The chemical problem on the flagellar basal-body rod protein FlgF was to cover a long, methionine-rich helical surface while accommodating the polar and charged side chains scattered along it. The starting binder was a 67-residue minibinder with two helices.

Target sequence: MYSDSLYTGMAGLQAITAQMQAVASNLANAQTAGYEAVQAVTDAQAYSGSNAPVGADAAVETLGPDLKPGPMRQTGDPLNVAIAGDGWLQVQTPSGTALTRNGTLSISAAGLLTDSSGNPILDNNGTPISLPPLTKLQIGEDGTISGIAAGNPGGDAKVYGRIGLVATPSGKLSALGGSLYQAPAGTNLSQSSTASLHQGYINDSNVDPTSAMMEMIDSSRSYQLQTDLMKTQSSTSQDLNNILAQG

Starting binder: MSEELEELIEEHKEYLDRLTELAERYEEAQKRGEDGDDSSKLFKEIVEEAKELLKLMKEMQELMEEQ

The two are predicted to dock like this:
Amino acid sequence: MYSDSLYTGMAGLQAITAQMQAVASNLANAQTAGYEAVQAVTDAQAYSGSNAPVGADAAVETLGPDLKPGPMRQTGDPLNVAIAGDGWLQVQTPSGTALTRNGTLSISAAGLLTDSSGNPILDNNGTPISLPPLTKLQIGEDGTISGIAAGNPGGDAKVYGRIGLVATPSGKLSALGGSLYQAPAGTNLSQSSTASLHQGYINDSNVDPTSAMMEMIDSSRSYQLQTDLMKTQSSTSQDLNNILAQG
Amino acid sequence: MSEELEELIEEHKEYLDRLTELAERYEEAQKRGEDGDDSSKLFKEIVEEAKELLKLMKEMQELMEEQ
């Protein structure tokens, strides 16, 4: 019976630790283009009153309640794009299709349009986009990619592909690291009707470094309070045992 | 509470004190508004200390689950 009080204190410490993990991840990515802040999700309610397994905790990092892209910053780079409205780029990764708002794009030696890590950018059909060598590359607000073939300087611009934008899927997005996110398996991805792309811009992280540092400090104060409580509960249980033994 | 858990709690507190000091220095550098390289280096140090704190907290969480 006295150990139940100590066990409840440790469950509280686990919850605070999970929250601090989310805050530290946000702080580490406050300067990562397209990063969306995450928050800890604990199963404390399920643990307290349901069929949930005893002692199980799921410190699951998930996106916060505000899923809007971070502010747009002008870069002037024709392979940078920012997203306005409810939209995500699709990239092909070894673990499946991932979503990102990091519009730092590159063109591989094979002519594939990729993110900064080499993951192919997908069109509306889920197909990687291949481009020939182009000059005056333009990316329209609807994702249309056009340019002038390098082998025909002075020619007319031609359309070579279209970047696919998807709306925020239903369900929780899981962070894969950096600015990549993934919907649960089997989730249908729908084309966005409201999003637009803006060439020459990038979305900054939606994390404010000062706010993230304050959240870390606040979380550490909660941690200290929780550990002080655990020390008091342990001391109180020992004092009660001593009293009962003296009686 | 085990002695091992109490030691981790105190070590975590020391890391938090260091992070607080670094955060105060970062805020002061931001008020001066002039040394972007100094602020960037200080911010990177804060990020690395936070990552080390996370490793310690994971160790603590694992120890708590063993009890």
């Amino acid at each position: 019976m006295y150990s139940d009080s100590l066990y409840t204190g440790m469950a509280g410490l686990q919850a605070i630790t999970a929250q601090m993990q989310a805050v530290a991840s946000n702080l580490a990515n406050a300067q990562t283009a397209g990063y969306e802040a995450v928050q800890a999700v604990t199963d404390a309610q399920a643990y307290s009153g349901s069929n949930a397994p005893v002692g199980a905790d799921a410190a699951v990092e998930t996106l916060g309640p505000d899923l809007k892209p971070g502010p747009m910053r002008q870069t002037g780079d024709p392979l940078n794009v920012a997203i306005a409205g409810d939209g995500w780029l699709q990239v092909q990764t070894p673990s499946g299709t991932a979503l990102t708002r990091n519009g730092t794009l590159s063109i591989s030696a094979a002519g594939l349009l990729t993110d900064s890590s080499g993951n192919p950018i997908l069109d509306n059909n889920g197909t990687p986009i291949s481009l020939p060598p182009l000059t005056k590359l333009q990316i329209g607000e609807d994702g249309t990619i056009s340019g002038i073939a390098a082998g025909n300087p002075g020619g007319d611009a031609k359309v070579y592909g279209r970047i696919g934008l998807v709306a925020t899927p239903s369900g929780k997005l899981s962070a894969l690291g950096g600015s990549l996110y993934q919907a649960p398996a089997g989730t249908n991805l729908s084309q966005s009707s409201t999003a637009s792309l803006h060439q020459g811009y990038i979305n900054d992280s939606n994390v404010d470094p000062t706010s993230a540092m304050m959240e870390m400090i606040d979380s550490s104060r909660s941690y200290q309070l929780q550990t002080d409580l655990m020390k008091t509960q342990s001391s109180t249980s020992q004092d009660l045992n001593n009293i009962l033994a003296q009686g | 509470m085990s002695e091992e858990l109490e030691e981790l709690i105190e070590e975590h507190k020391e890391y938090l004190d260091r992070l607080t000091e670094l955060a105060e220095r970062y805020e002061e550098a931001q008020k001066r508004g002039e040394d972007g390289d100094d602020s960037s280096k200080l911010f990177k140090e804060i990020v690395e200390e936070a990552k080390e704190l996370l490793k310690l907290m994971k160790e603590m969480q694992e120890l708590m689950e063993e009890q």

All structures described here were computational predictions, and the outcomes were calculated from their interfaces rather than measured.

Round 1 made the substitution V47E in the binder's second helix, where valine lay against target Ala28. The ranking was essentially unchanged, and valine stayed. Glutamate leaned on target Gln31 and hydrogen-bonded to its backbone, perhaps an even trade for the small hydrophobic contact.

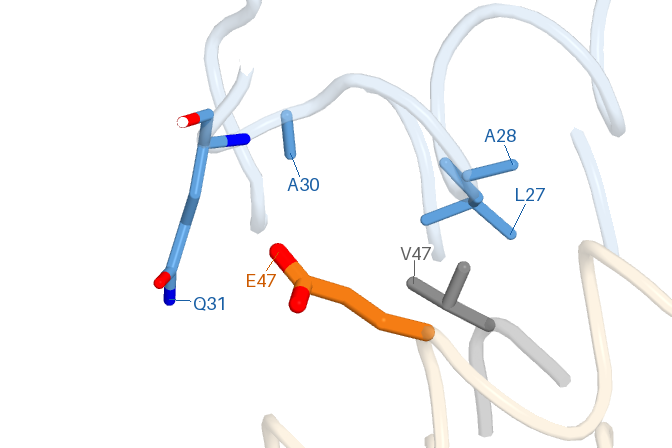
V47E is shown with the old side chain in gray, the new one in orange, and target Leu27, Ala28, Ala30 and Gln31 in blue. Only one of the repeated predictions is pictured each time, with dashes for its possible hydrogen bonds; the discussion ignores those that don't recur across predictions.

Round 2 tried K13T in the first helix, where lysine only grazed target Gln224. The variant ranked about level with the working design and was set aside. Threonine brushed target Tyr223 and Gln224, and binder Thr20 gained a hydrogen bond to target Ser220. In this pose, the lysine apparently had little to lose.

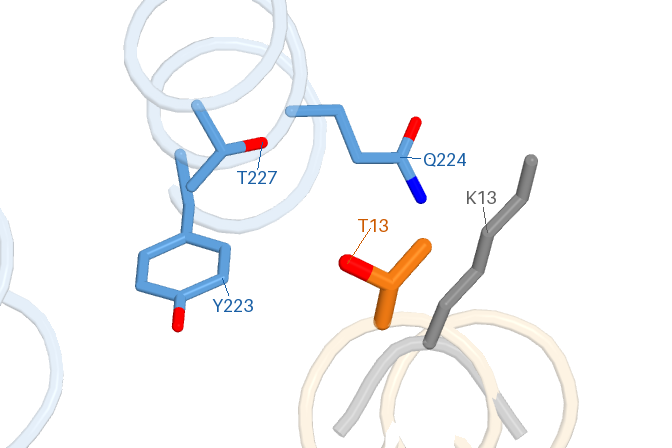
K13T is shown beside target Tyr223, Gln224 and Thr227.

Round 3 combined L8W and L54W. Binder Leu8 had scarcely reached target Tyr223, while Leu54 rested on target Gln21 and Ala24. The pair ranked lower and was dropped. No reliable binding pose emerged, leaving no contacts to interpret. Tryptophan may have been too bulky at either position or both.

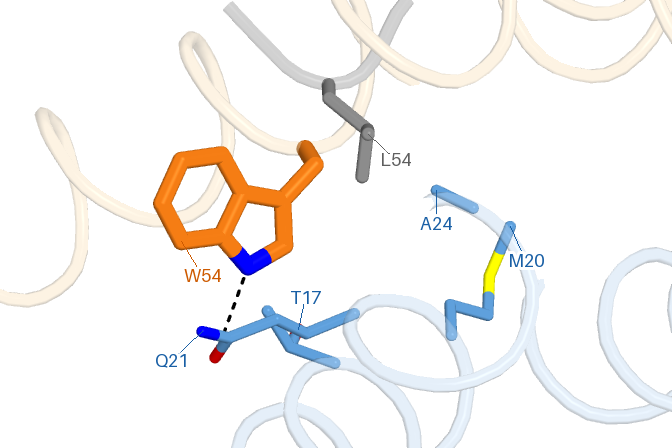
L54W is shown with target Thr17, Met20, Gln21 and Ala24.

Round 4 introduced I9L and L16F in the first helix. Isoleucine had touched target Tyr223 and Thr227, and leucine had touched target Met20, Ser220 and Tyr223. Together they were expected to make little difference, and neither was kept. Binder Leu9 retained target Thr227, Phe16 met target Ser220, Arg221 and Gln224, and binder Glu10 lost its salt bridge to target Lys231. This face seemed to tolerate other hydrophobic shapes.

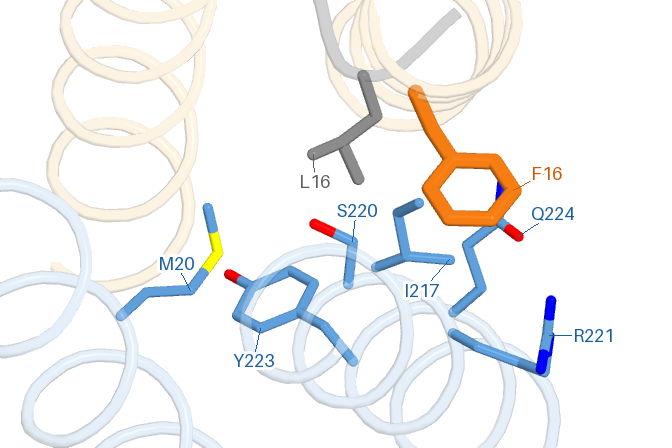
L16F is shown among target Met20, Ile217, Ser220, Arg221, Tyr223 and Gln224.

Round 5 paired M64K with E65Y near the end of the second helix. Methionine had covered target Met10, Leu13 and Gln14, whereas glutamate had no consistent partner. The ranking hardly moved, so the working design stood. Lysine only skimmed target Met10, and tyrosine target Gln14, suggesting that close packing here contributed little.

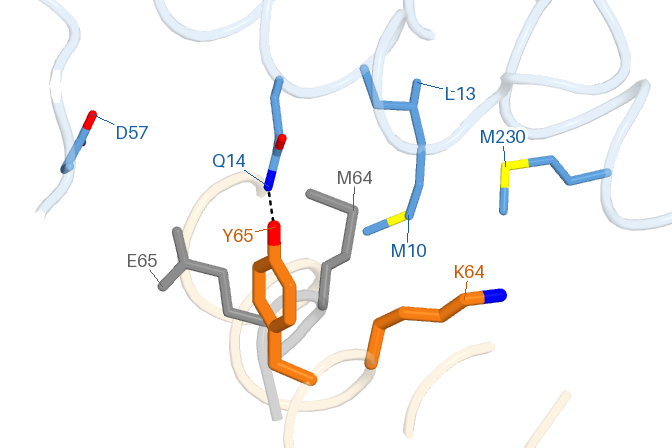
M64K and E65Y are shown near target Met10, Leu13, Gln14 and Met230.

In round 6, L5N and E10R replaced a leucine resting on target Met10 and the glutamate paired with target Lys231. The result ranked about the same and was not retained. Neither new side chain held a steady contact. The binder shifted, bringing its Leu16, Val47 and Met57 against target Arg221, Leu27 and Tyr223, respectively, which may have offset the losses.

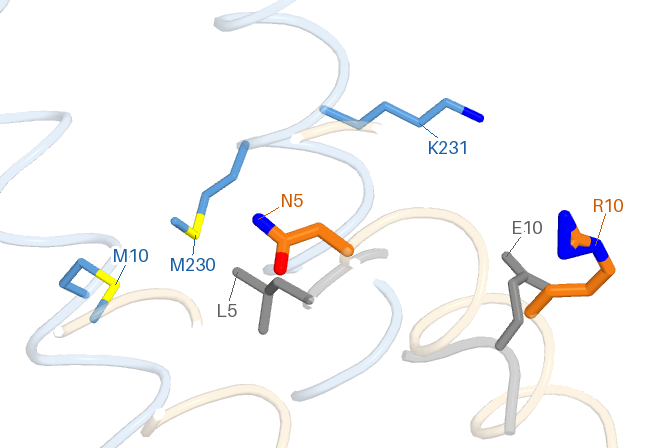
L5N and E10R are shown with target Met10, Met230 and Lys231.

Round 7 made Q67E at the binder's tail, where glutamine lay on target Met10. This was expected neither to help nor to hurt, and glutamine remained. Glutamate had no lasting contact, while binder Gln61 gained a hydrogen bond to target Gln21. The terminal contact was probably dispensable.

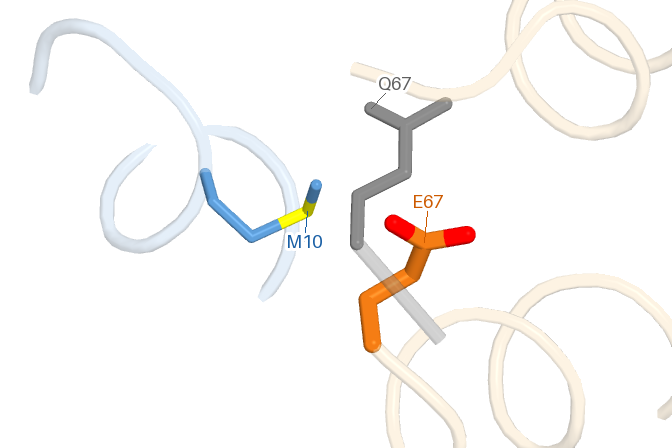
Q67E is shown with target Met10.

Round 8 brought I46R and K51E into the second helix. Isoleucine had sat against target Met213, and lysine had lightly touched target Ala28. The variant ranked far lower and was discarded. It could not be placed on the target with confidence. Forcing a charged arginine into a hydrophobic contact was a plausible cause, although the charge reversal at binder position 51 could also have contributed.

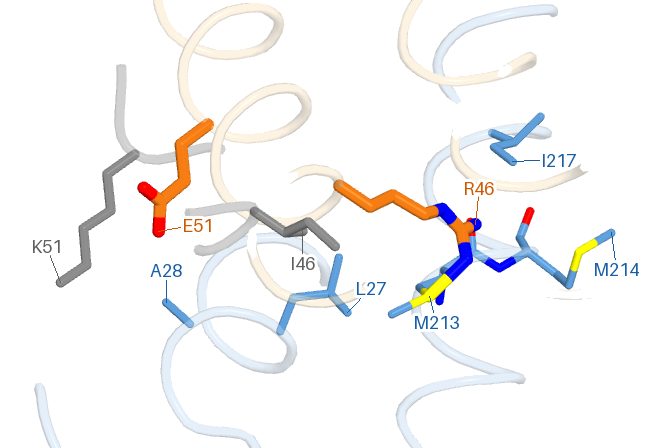
I46R and K51E are shown with target Leu27, Ala28, Met213, Met214 and Ile217.

Round 9 combined H12Q and E24N in the first helix. Histidine had pressed against target Tyr223 and hydrogen-bonded to it, while glutamate had no regular target contact. The pair ranked higher and became the working design. Binder Gln12 hydrogen-bonded to target Ser220 and lay against Gln224, while binder Asn24 remained unengaged. The pose shifted, setting binder Leu16 against target Ile217 and Arg221, and binder Leu19 against Ile217 as well. Removing the histidine ring may have let the helix settle differently, but neither substitution was tested alone.

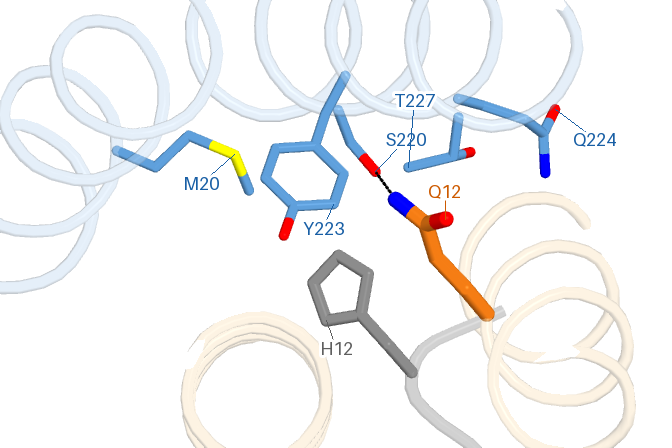
H12Q is shown among target Met20, Ser220, Tyr223, Gln224 and Thr227.

Round 10 tried E6K and K13M. In the new pose, binder Glu6 touched target Lys231, and binder Lys13 lay along target Gln224 and formed a salt bridge with Asp228. These substitutions were expected to hurt greatly and were rejected. Lys6 had no stable partner, Met13 rested on target Tyr223 and Gln224, and the binder moved, taking Leu16 off target Ile217 and Arg221. Likely causes were the loss of a salt bridge that had not existed in round 2, repulsion between binder Lys6 and target Lys231, or both.

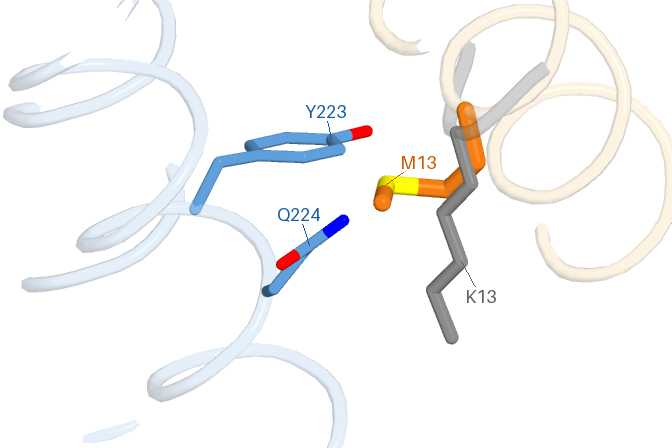
K13M is shown by target Tyr223 and Gln224, with the old binder overlaid on the new pose.

Round 11 made E6L and Q12L, replacing the glutamate beside target Lys231 and the glutamine that engaged target Ser220 and Gln224. The variant ranked alongside the working design and was not adopted. Leu6 made no steady contact, and Leu12 met target Tyr223. As the pose shifted, binder Leu16 again left target Ile217 and Arg221, but the binder's Leu5 reached target Met10 and its Ile9 gained a backbone hydrogen bond with target Tyr223, possibly compensating. Neither Glu6 nor Gln12 therefore seemed essential to the binder.

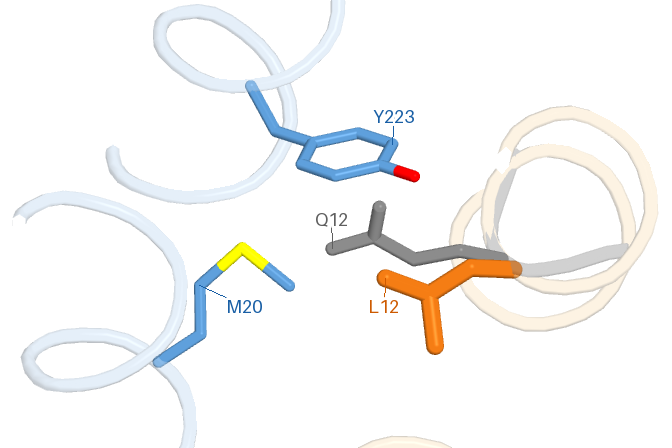
Q12L is shown by target Met20 and Tyr223, with the old binder overlaid on the new pose.

Round 12 paired F43E with E65P. Phenylalanine had nestled among target Leu27, Ala30, Gln31, Pro209 and Met213, while glutamate now touched target Met10 and hydrogen-bonded to Gln14. This design ranked lower, and both substitutions were abandoned. In an altered pose, binder Glu43 merely brushed target Gln31, whereas Pro65 still met target Met10 and had a backbone hydrogen bond with Gln14. Uncovering the hydrophobic patch was the likelier cost, though proline might also have strained the helix.

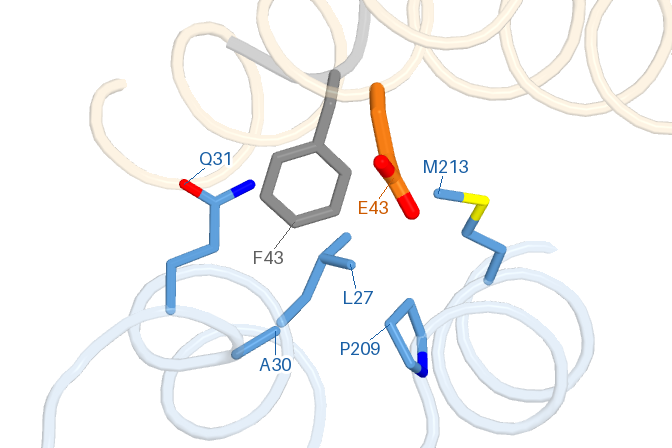
F43E is shown with target Leu27, Ala30, Gln31, Pro209 and Met213.

Round 13 tested E27D, shortening a first-helix side chain that had no persistent target contact. No appreciable change in rank followed, and glutamate was kept. Aspartate only just reached target Thr210, consistent with a peripheral position where the charge was preserved.

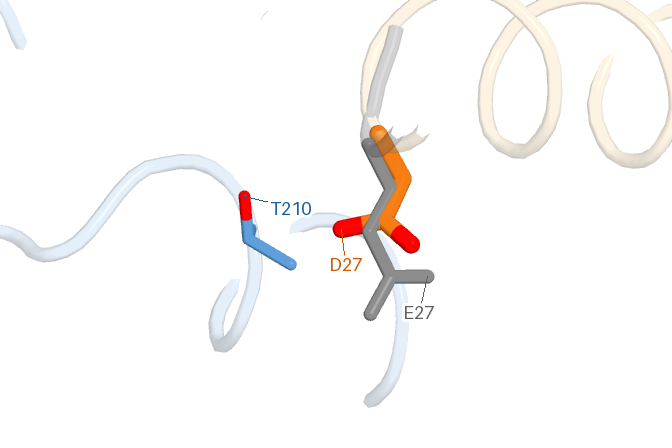
E27D is shown near target Thr210.

Round 14 made L19F in the first helix, where leucine touched target Ile217. The substitution was expected to help and joined the working design. Phenylalanine kept that contact and extended to target Leu27, Met213 and Met216. Binder Gln12 gained a hydrogen bond to target Gln224, and binder Thr20 and Leu53 settled against target Ile217 and Met20, respectively. The ring probably filled hydrophobic space between the target helices that leucine could not span.

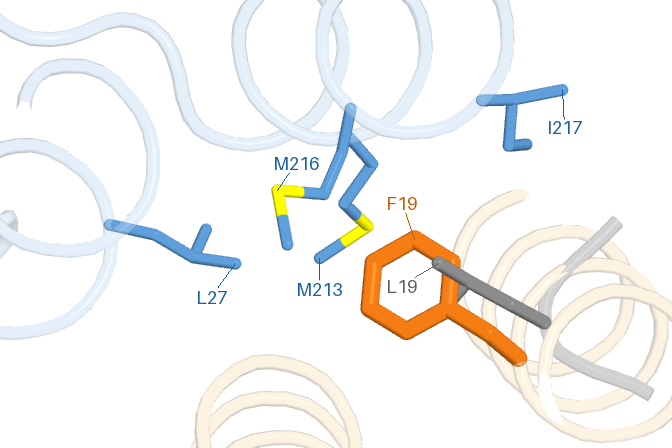
L19F is shown among target Leu27, Met213, Met216 and Ile217.

Round 15 combined M60I and Q61N in the second helix. Methionine had rested on target Tyr223. Glutamine had lain against target Gln14 and Thr17, hydrogen-bonding to Thr17 and the backbone of Leu13. The variant ranked higher, and both substitutions were kept. Binder Ile60 stayed on target Tyr223, while Asn61 hydrogen-bonded to target Thr17 and Tyr223. The shorter amide may have suited a bridge between the target helices, but its effect could not be separated from that of isoleucine.

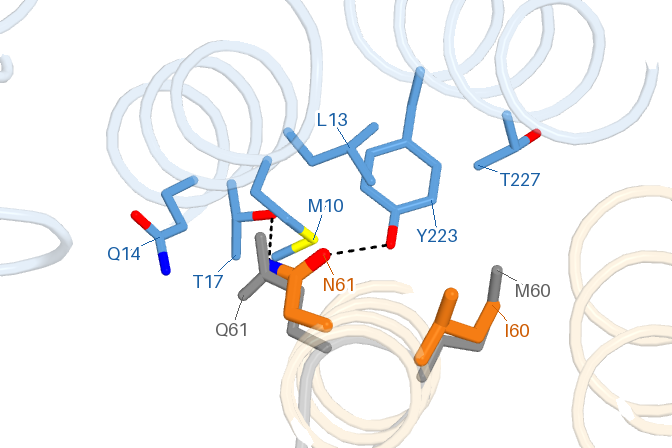
M60I and Q61N are shown with target Leu13, Gln14, Thr17 and Tyr223.

The best design overall carried H12Q, L19F, E24N, M60I and Q61N. It ranked far higher than the starting binder, and its interface was predicted with confidence.

Final binder: MSEELEELIEEQKEYLDRFTELANRYEEAQKRGEDGDDSSKLFKEIVEEAKELLKLMKEINELMEEQ

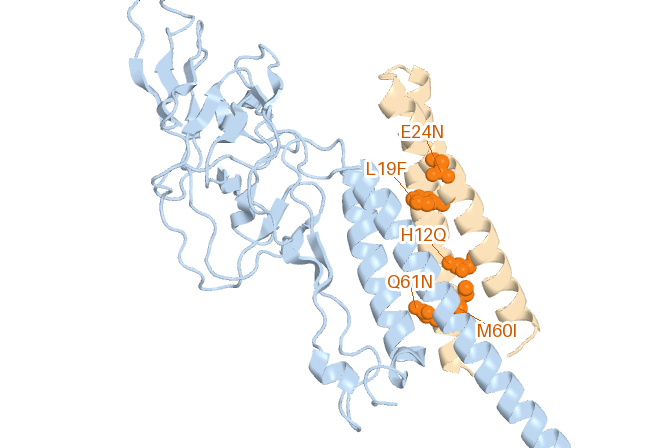
The whole final complex is shown with the target in pale blue, the binder in pale orange, and side chains that differ from the start as orange spheres.

The predictions favored hydrophobic cover for the target patch around Leu27, Met213, Met216 and Ile217, supplied by aromatic rings at binder positions 19 and 43 and aliphatic side chains at 16, 46 and 47. Phe19 had the clearest support because it was introduced alone. Farther along, binder Leu53, Leu54, Met57 and Ile60 provided nonpolar packing around target Met20 and Tyr223. The favored polar groups were a short amide at binder position 61 between target Thr17 and Tyr223, and a lysine at binder position 13 facing target Asp228. Glutamine suited binder position 12, although a variant with leucine there ranked similarly.

The predictions disfavored variants that put charge at binder positions 43 or 46, placed tryptophans at 8 and 54, or removed Lys13 while adding a positive charge at 6. Each warning came from paired substitutions, so glutamate at 51 and proline at 65 also remained suspect. Several other changes near the binder's ends made little difference, and the modelled preference was chiefly for a well-filled hydrophobic patch with matched polar partners alongside it.